An arginine sits on one of the strands of this target, an AtuA-like ferredoxin-fold domain-containing protein, offering a positive charge at the end of a long, flexible side chain. The binder facing it is a 118-residue nanobody. No design here has been made or tested: structures and binding outcomes alike are computed.

Target sequence: MGIPVHELAHARAGDKGDTSNIGVFGYDDDSYQILKKELTATHVENELEEIVEGSVTRYDLPQLNGFNFVLEGALAGGVTTSARIDTHGKSLSYALLDIEVDHSYDC

Starting nanobody: QVQLVQSGGGLVQAGGSLRLSCAASVRDISDAWVGWYRQAPGKQRELVADIDMNDLTFYADSGKGRFTISRDNAKNTVYLQMNRLKPEDTAVYYCHALFFDEGPDEAWGQGTQVTVSS

Predicted complex (target, then binder):
């Protein structure tokens, strides 16, 4: 059974130049551990394949209970996603927050 | 390379106020996701407040209603205004910046002690 990331974390996004970033910050240690296991770069890449043409890299930020996902080529729909408004990174963070992860640990 | 220099901490009586400052060098703070974290002895570092590149703010429950984060791009500085301080707010406070250029580039401030006495 999956739950959306927003039940475990808040997220913010931004971009500069050709790179888009999504910071994901678990609400507590338990949420962070679930996300560390389940919210892999591959999982994010698969779930956002309509947006991301390049690669997704996950950088762990354990002191923050979080991650920075670096998205290269996050302009799959053209430049309009990134160039439309400076806050379009919010749209990317909302897409990530709707990704479902499996949090069942020993059912 | 990038440095975050903190100031404004110290000893204050319960009910008092402090303003913490976090000044960036080399890099533009307007291009950063900046947060204030605190760490009491024997505890994990915890988020207090953050502000993104669009001035959208988030506050942890521990300081909501009492703390205000703000950014002054002209001074390349982020502030944490802490009001109605309690002994429970005693901790080392750190600012953190995540810059969105060619990949994750982050920096931590050196930390400043805040001590609230009753």
């Amino acid at each position: 059974m999956g739950i959306p990331v927003h039940e475990l974390a808040h997220a913010r996004a931004g971009d500069k130049g050709d790179t888009s970033n999504i910071g994901v910050f678990g609400y507590d240690d338990d949420s962070y551990q679930i996300l560390k296991k389940e919210l892999t770069a591959t999982h994010v890449e698969n779930e956002l394949e309509e947006i991301v043409e390049g690669s997704v890299t996950r950088y762990d930020l354990p002191q923050l209970n979080g991650f920075n996902f670096v998205l290269e080529g996050a302009l799959a729909g053209g430049v309009t996603t990134s160039a439309r408004i400076d806050t379009h990174g919010k749209s990317l963070s909302y897409a990530l927050l709707d990704i479902e992860v499996d949090h069942s640990y020993d059912c | 390379q990038v440095q975050l220099v903190q100031s404004g901490g110290g000893l204050v009586q319960a009910g008092g106020s402090l303003r913490l400052s976090c000044a960036a060098s080399v890099r533009d703070i307007s291009d950063a996701w900046v947060g204030w974290y605190r760490q009491a002895p024997g505890k994990q570092r915890e988020l207090v407040a953050d502000i993104d590149m669009n001035d959208l703010t988030f506050y942890a429950d521990s300081g909501k209603g009492r703390f205000t984060i703000s950014r002054d791009n002209a001074k390349n500085t982020v502030y944490l205004q802490m009001n109605r301080l309690k002994p429970e707010d005693t901790a080392v406070y750190y600012c953190h910046a995540l810059f969105f250029d060619e990949g994750p580039d982050e920096a931590w401030g050196q930390g400043t002690q805040v001590t609230v006495s009753s």

Numbering is sequential along each chain, with no antibody scheme applied. In the starting model that arginine, target Arg12, forms a salt bridge with binder Asp50 and lies against binder Trp33. The nanobody's three binding loops, CDR1 to CDR3, all reach the target, as do framework residues Tyr37 and Trp108. Each variant edits the nanobody and is compared with the parent sequence, the best design up to that point.

## Variant 1: Asp101

How does p.Asp101Lys affect binding to the target?

Result: Unfavourably; predicted binding suffers.

Asp101, in CDR3, only grazes target Lys16. With lysine in its place, the nanobody cannot be reliably positioned on the target. Repulsion between the lysines is plausible, but there is no dependable structure to confirm it.

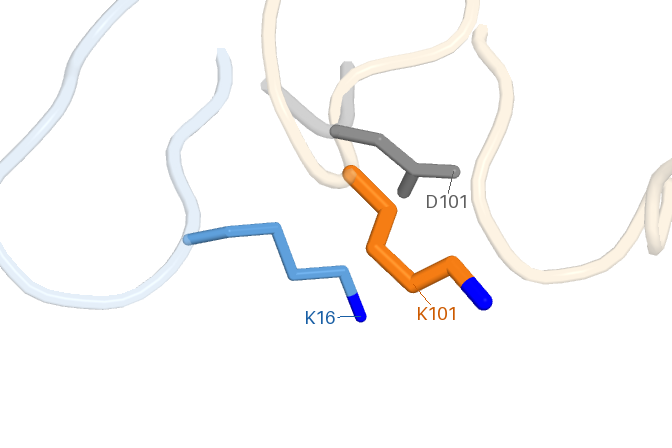
The p.Asp101Lys edit near target Lys16, with the old side chain in gray, the new one in orange and target residues in blue. Here and below, any dashes link polar atoms that lie close in one sampled model; the description keeps to bonds found in a majority of the models.

## Variant 2: Ile29 and Leu56

Is p.Ile29Val + p.Leu56Glu an improvement?

Result: Yes, a large predicted improvement.

Position 29, in CDR1, stays clear of the target with either residue. In CDR2, Leu56 just brushes target Arg12, whereas Glu56 hydrogen-bonds to target Tyr94. Binder Trp33 and Tyr37 also gain hydrogen bonds, to the target's Ala13 backbone and Arg12 respectively. Glutamate seems to suit this polar spot, though the edits are not tested separately. Both enter the parent sequence.

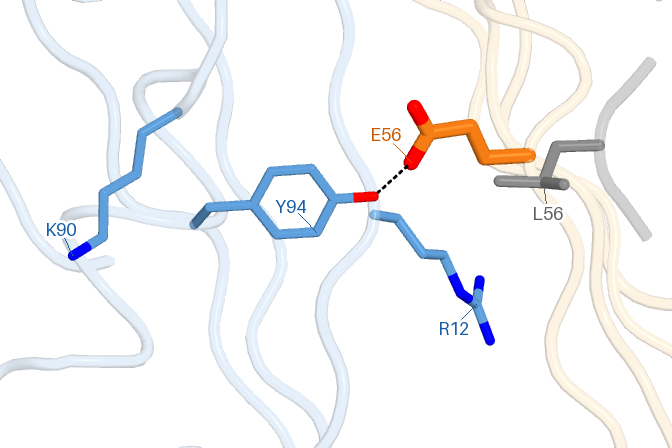
The p.Leu56Glu edit with target Arg12, Lys90 and Tyr94.

## Variant 3: Phe58

Is binding diminished by p.Phe58Gln?

Result: Yes, predicted binding is greatly diminished.

Phe58, in CDR2, rests against target His10 and Tyr27. Glutamine hydrogen-bonds to His10 and touches target Arg12, but leaves Tyr27. The bonds from binder Tyr37 to target Arg12 and from binder Asp52 to the target's Ala13 backbone also disappear. A new hydrogen bond apparently cannot repay the loss of the ring.

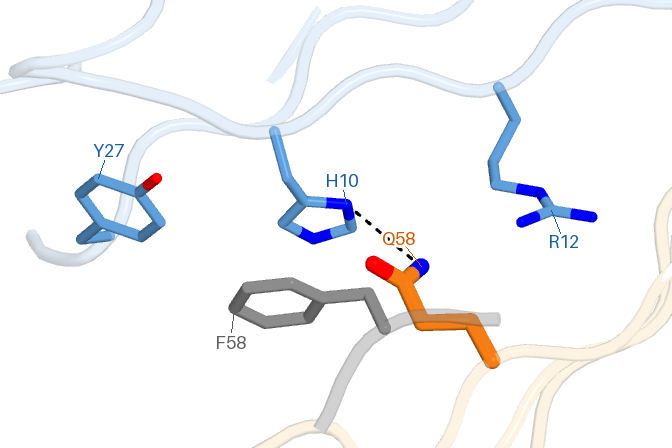
The p.Phe58Gln edit with target His10, Arg12 and Tyr27.

## Variant 4: Phe100

What effect does p.Phe100Ser have on binding?

Result: An unfavourable one; binding is predicted to weaken.

Phe100, in CDR3, lies against target Asn21. Serine keeps that contact and adds a backbone hydrogen bond to it, while binder Asp31 loses its salt bridge with target Lys16. The small side chain probably covers too little surface.

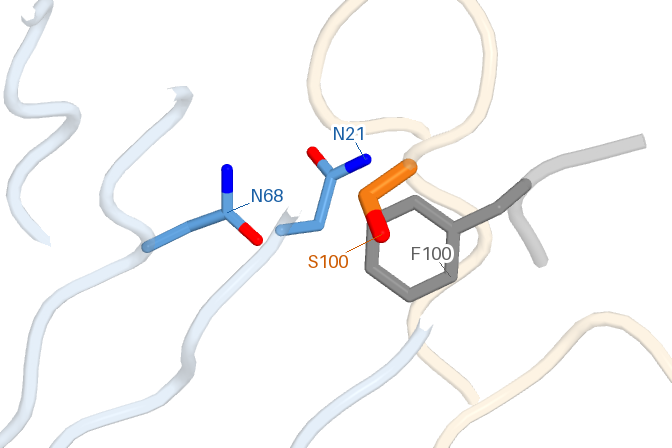
The p.Phe100Ser edit with target Asn21 and Asn68.

## Variant 5: Phe58

Does p.Phe58Ile improve binding?

Result: No, it is a large predicted regression.

Isoleucine gives up target His10 and Tyr27, touching target Arg12 instead. Binder Glu56 gains a salt bridge with target Lys90, but binder Tyr37 and Asp50 lose their hydrogen bonds to Arg12 and His10 respectively. Hydrophobicity alone seems insufficient: like glutamine, isoleucine lacks a flat aromatic face.

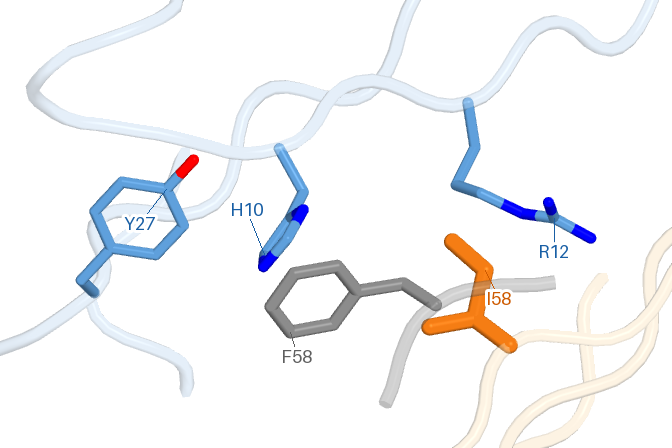
The p.Phe58Ile edit with target His10, Arg12 and Tyr27.

## Variant 6: Trp33

Does p.Trp33Val diminish binding?

Result: Yes, modelled binding falls sharply.

Trp33, in CDR1, spreads across target Arg12, Ala13, Asn21, Ile22, Gly23, Phe25 and Asn68, and hydrogen-bonds to the Ala13 backbone. Valine reaches only Arg12 and Phe25. The nanobody shifts, trading some polar contacts for others. A short, branched side chain probably cannot fill this broad space on the strands.

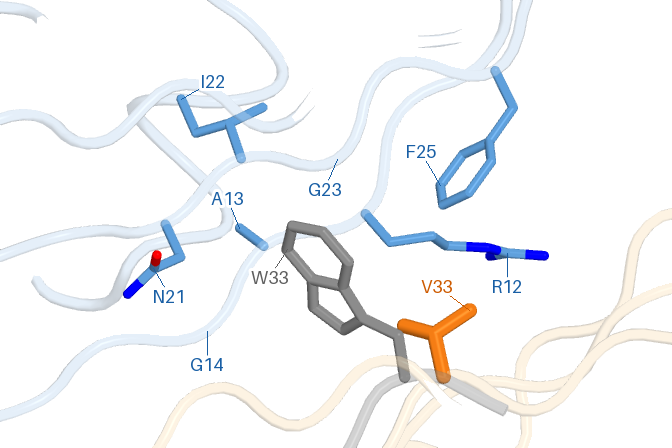
The p.Trp33Val edit with target Arg12, Ala13, Asn21, Gly23 and Phe25.

## Variant 7: Asp105

How does binding respond to p.Asp105Ser?

Result: Neutrally; predicted binding is essentially unaltered.

Neither residue at this CDR3 position makes lasting contact with the target, so the charge appears dispensable. The parent sequence keeps Asp105.

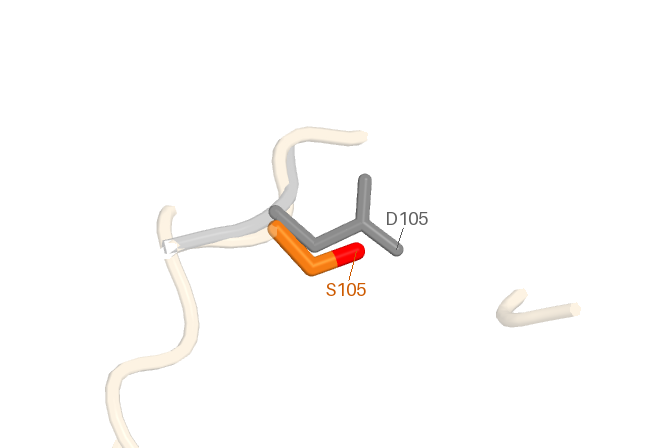
The p.Asp105Ser edit, with no target residue close enough to draw.

## Variant 8: Ala32

Is p.Ala32Leu an improvement?

Result: Yes, binding is predicted to improve.

Neither residue at this CDR1 position engages the target, so direct contacts do not explain the gain. Elsewhere, binder Glu56 forms a salt bridge with target Lys90, and binder Arg27 comes near the like-charged target Lys16. Leucine may help by adjusting the loop beside Trp33. It joins the parent sequence.

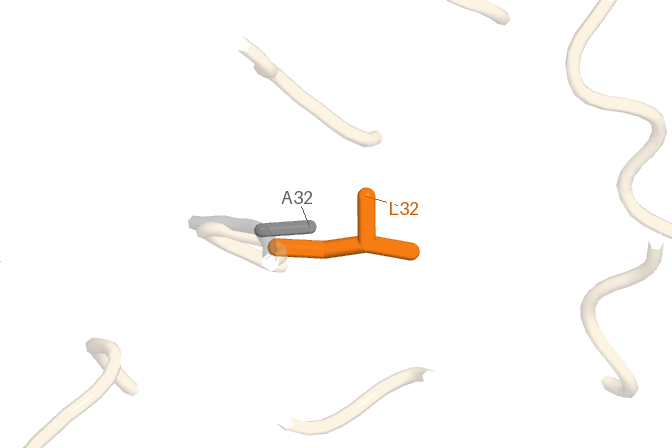
The p.Ala32Leu edit, with no target residue near enough to show.

## Variant 9: Trp33 and Pro104

Is binding diminished by p.Trp33Met + p.Pro104Val?

Result: No, predicted binding is about the same.

Methionine holds on to target Arg12, Ala13 and Asn21, without tryptophan's hydrogen bond or wider coverage. In CDR3, Val104 keeps proline's contacts with target Tyr59 and Asn68 but misses Leu61. A long nonpolar side chain may suffice at 33, although the paired edits could offset each other. Neither is kept.

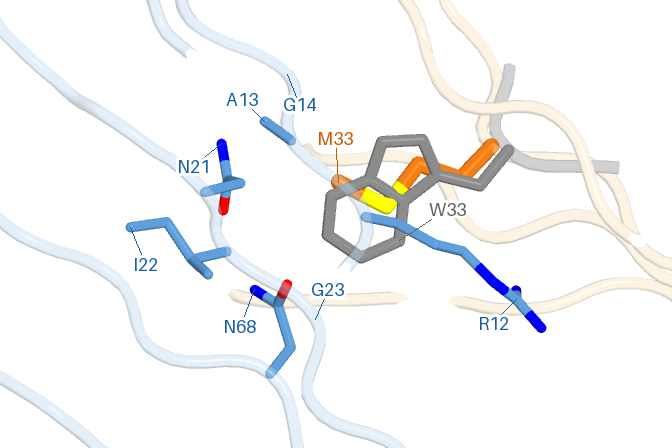
The p.Trp33Met edit with target Arg12, Ala13 and Asn21.

## Variant 10: Phe100

What does p.Phe100Gln do to binding?

Result: The effect is unfavourable; computed binding declines.

In the current parent sequence, Phe100 touches target Asn21 and Asn68. Glutamine retains only Asn21, and binder Trp33 slips away from target Phe25. Together with the serine result, this suggests that a broad nonpolar side chain serves better than a polar one, even against asparagines.

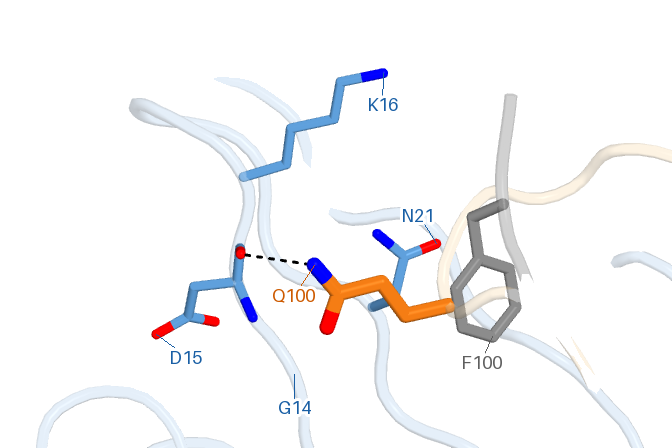
The p.Phe100Gln edit near target Lys16 and Asn21, with the old binder laid onto the new pose.

## Variant 11: Asp50 and Asn54

Does p.Asp50Tyr + p.Asn54Glu improve binding?

Result: No, the prediction is a severe regression.

In CDR2, Asp50 forms a salt bridge with target Arg12 and a hydrogen bond with target His10, while Asn54 touches target Lys90. The variant has no trustworthy bound arrangement. Swapping a small, paired acid for a bulky neutral ring is the likelier cause, but neither edit is isolated.

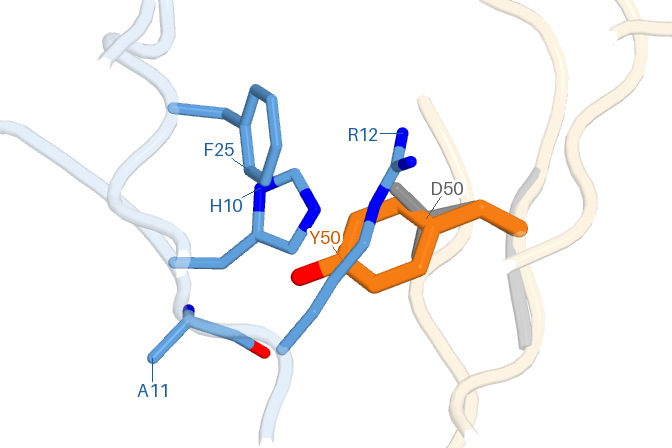
The p.Asp50Tyr edit with target His10, Arg12 and Phe25, the variant laid onto the earlier design's pose.

## Variant 12: Trp33 and Pro104

Does p.Trp33Phe + p.Pro104Val weaken binding?

Result: No, predicted binding is roughly undiminished.

Phenylalanine covers target Arg12, Ala13, Gly14 and Asn21. It cannot make tryptophan's hydrogen bond to the Ala13 backbone, though binder Asn54 now makes one. Val104 again loses target Leu61. As with methionine, bulk reaching Ala13 and Asn21 seems enough in this pairing. The parent sequence stands.

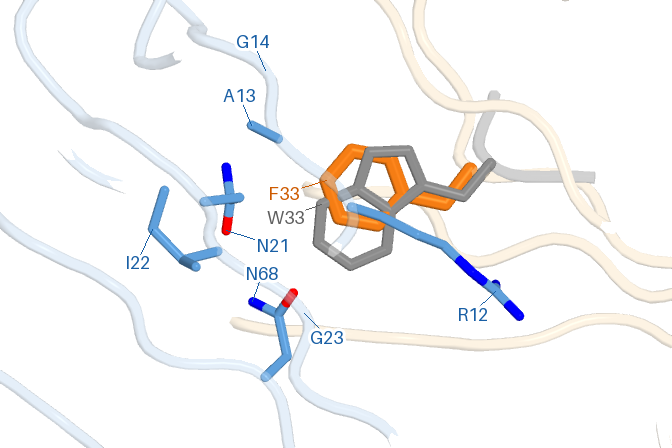
The p.Trp33Phe edit with target Arg12, Ala13, Gly14 and Asn21.

## Variant 13: Asp31 and Phe58

How does p.Asp31Gln + p.Phe58Tyr affect binding?

Result: Neutrally; modelled binding hardly changes.

Asp31, in CDR1, has no persistent target contact in this parent sequence, and neither does glutamine. Tyr58 meets target His10 and Tyr27 just as phenylalanine does, supporting the inference that the ring is what matters. Binder Arg27 leaves target Lys16, with no evident benefit. Neither edit is adopted.

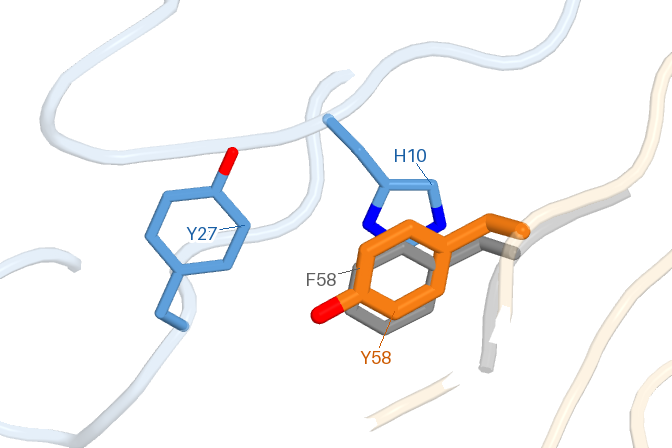
The p.Phe58Tyr edit with target His10 and Tyr27.

## Variant 14: Glu56 and Pro104

Is p.Glu56Asp + p.Pro104Val an improvement?

Result: No, it is a large predicted regression.

Asp56 keeps the salt bridge with target Lys90, and Val104 loses only target Leu61, so the contacts do not explain a drop this large. Because Val104 also appears in the neutral variants 9 and 12, suspicion falls on aspartate, whose shorter reach might strain the bridge. That remains unproven.

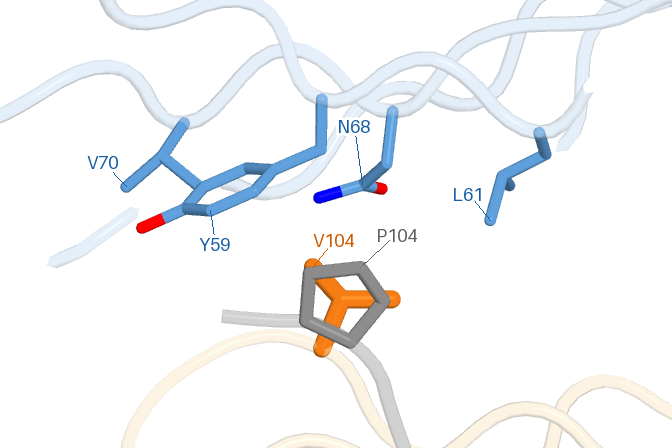
The p.Pro104Val edit with target Tyr59, Leu61 and Asn68.

## Variant 15: Trp33

Is binding diminished by p.Trp33Asn?

Result: Yes, binding is predicted to be weaker.

Of tryptophan's broad footprint, asparagine keeps only target Arg12. Binder Met53 loses its backbone hydrogen bond with target Ala13, and binder Leu98 parts from target Phe25. Both small replacements, polar and nonpolar, miss target Ala13 and Asn21, which points to size as the main requirement.

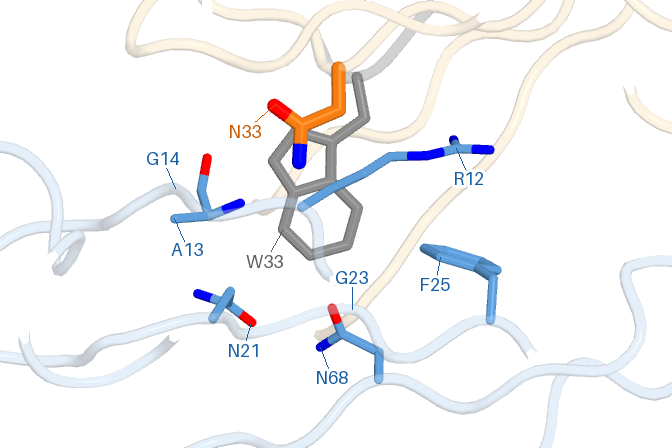
The p.Trp33Asn edit with target Arg12, Ala13, Asn21 and Phe25.

## Variant 16: Glu106

What effect does p.Glu106Gly have on binding?

Result: An unfavourable one; predicted binding suffers.

Glu106, in CDR3, hydrogen-bonds to Gln63 on a target loop. Glycine loses that contact, and binder Asp52 and Met53 loosen their hold on target Ala13. The missing bond, perhaps with added loop flexibility, is a reasonable explanation.

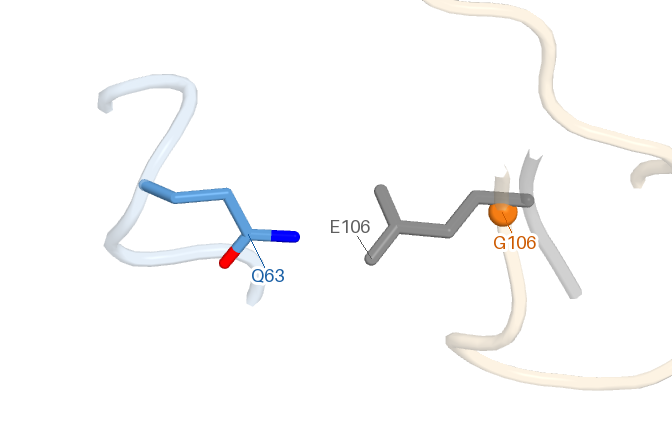
The p.Glu106Gly edit with target Gln63.

## What this target wants

The best design is variant 8, which carries p.Ile29Val + p.Ala32Leu + p.Leu56Glu. Its interface is confidently modelled, and it is predicted to bind far better than the starting nanobody.

Final nanobody: QVQLVQSGGGLVQAGGSLRLSCAASVRDVSDLWVGWYRQAPGKQRELVADIDMNDETFYADSGKGRFTISRDNAKNTVYLQMNRLKPEDTAVYYCHALFFDEGPDEAWGQGTQVTVSS

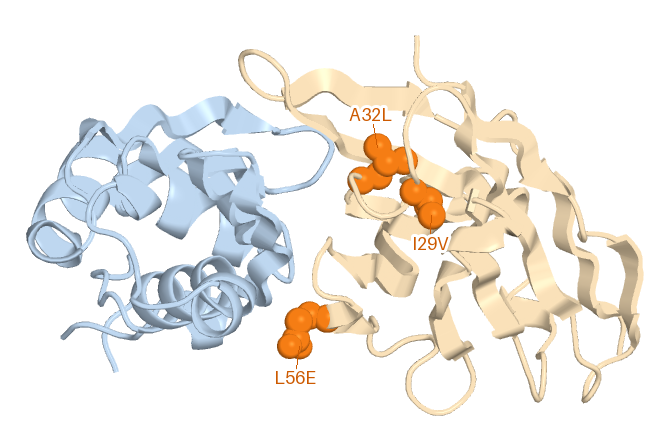
The whole final complex, with the target in pale blue, the binder in pale orange and side chains that differ from the start as orange spheres.

The predictions favour large side chains over the target's strands. Binder position 33 needs the bulk to span target Arg12, Ala13 and Asn21: tryptophan does this, as do methionine and phenylalanine when accompanied by Val104. Position 58 prefers an aromatic ring against target His10 and Tyr27, and position 100 prefers phenylalanine to serine or glutamine. Leucine is favoured over alanine at 32, despite making no direct contact.

Around that core, the models favour well-placed acids: binder Asp50 at target Arg12 and His10, Glu56 at target Lys90, and Glu106 at target Gln63. The evidence for the first two comes from paired edits. Binder Tyr37, His96, Leu98 and Trp108 surround target Leu64, but their preferences are untested.

The predictions argue against small residues at 33, glutamine or isoleucine at 58, glycine at 106, and lysine at 101 near target Lys16. They also caution against trading a well-fitted ring for a new hydrogen bond, an exchange that lowers predicted binding at both 58 and 100.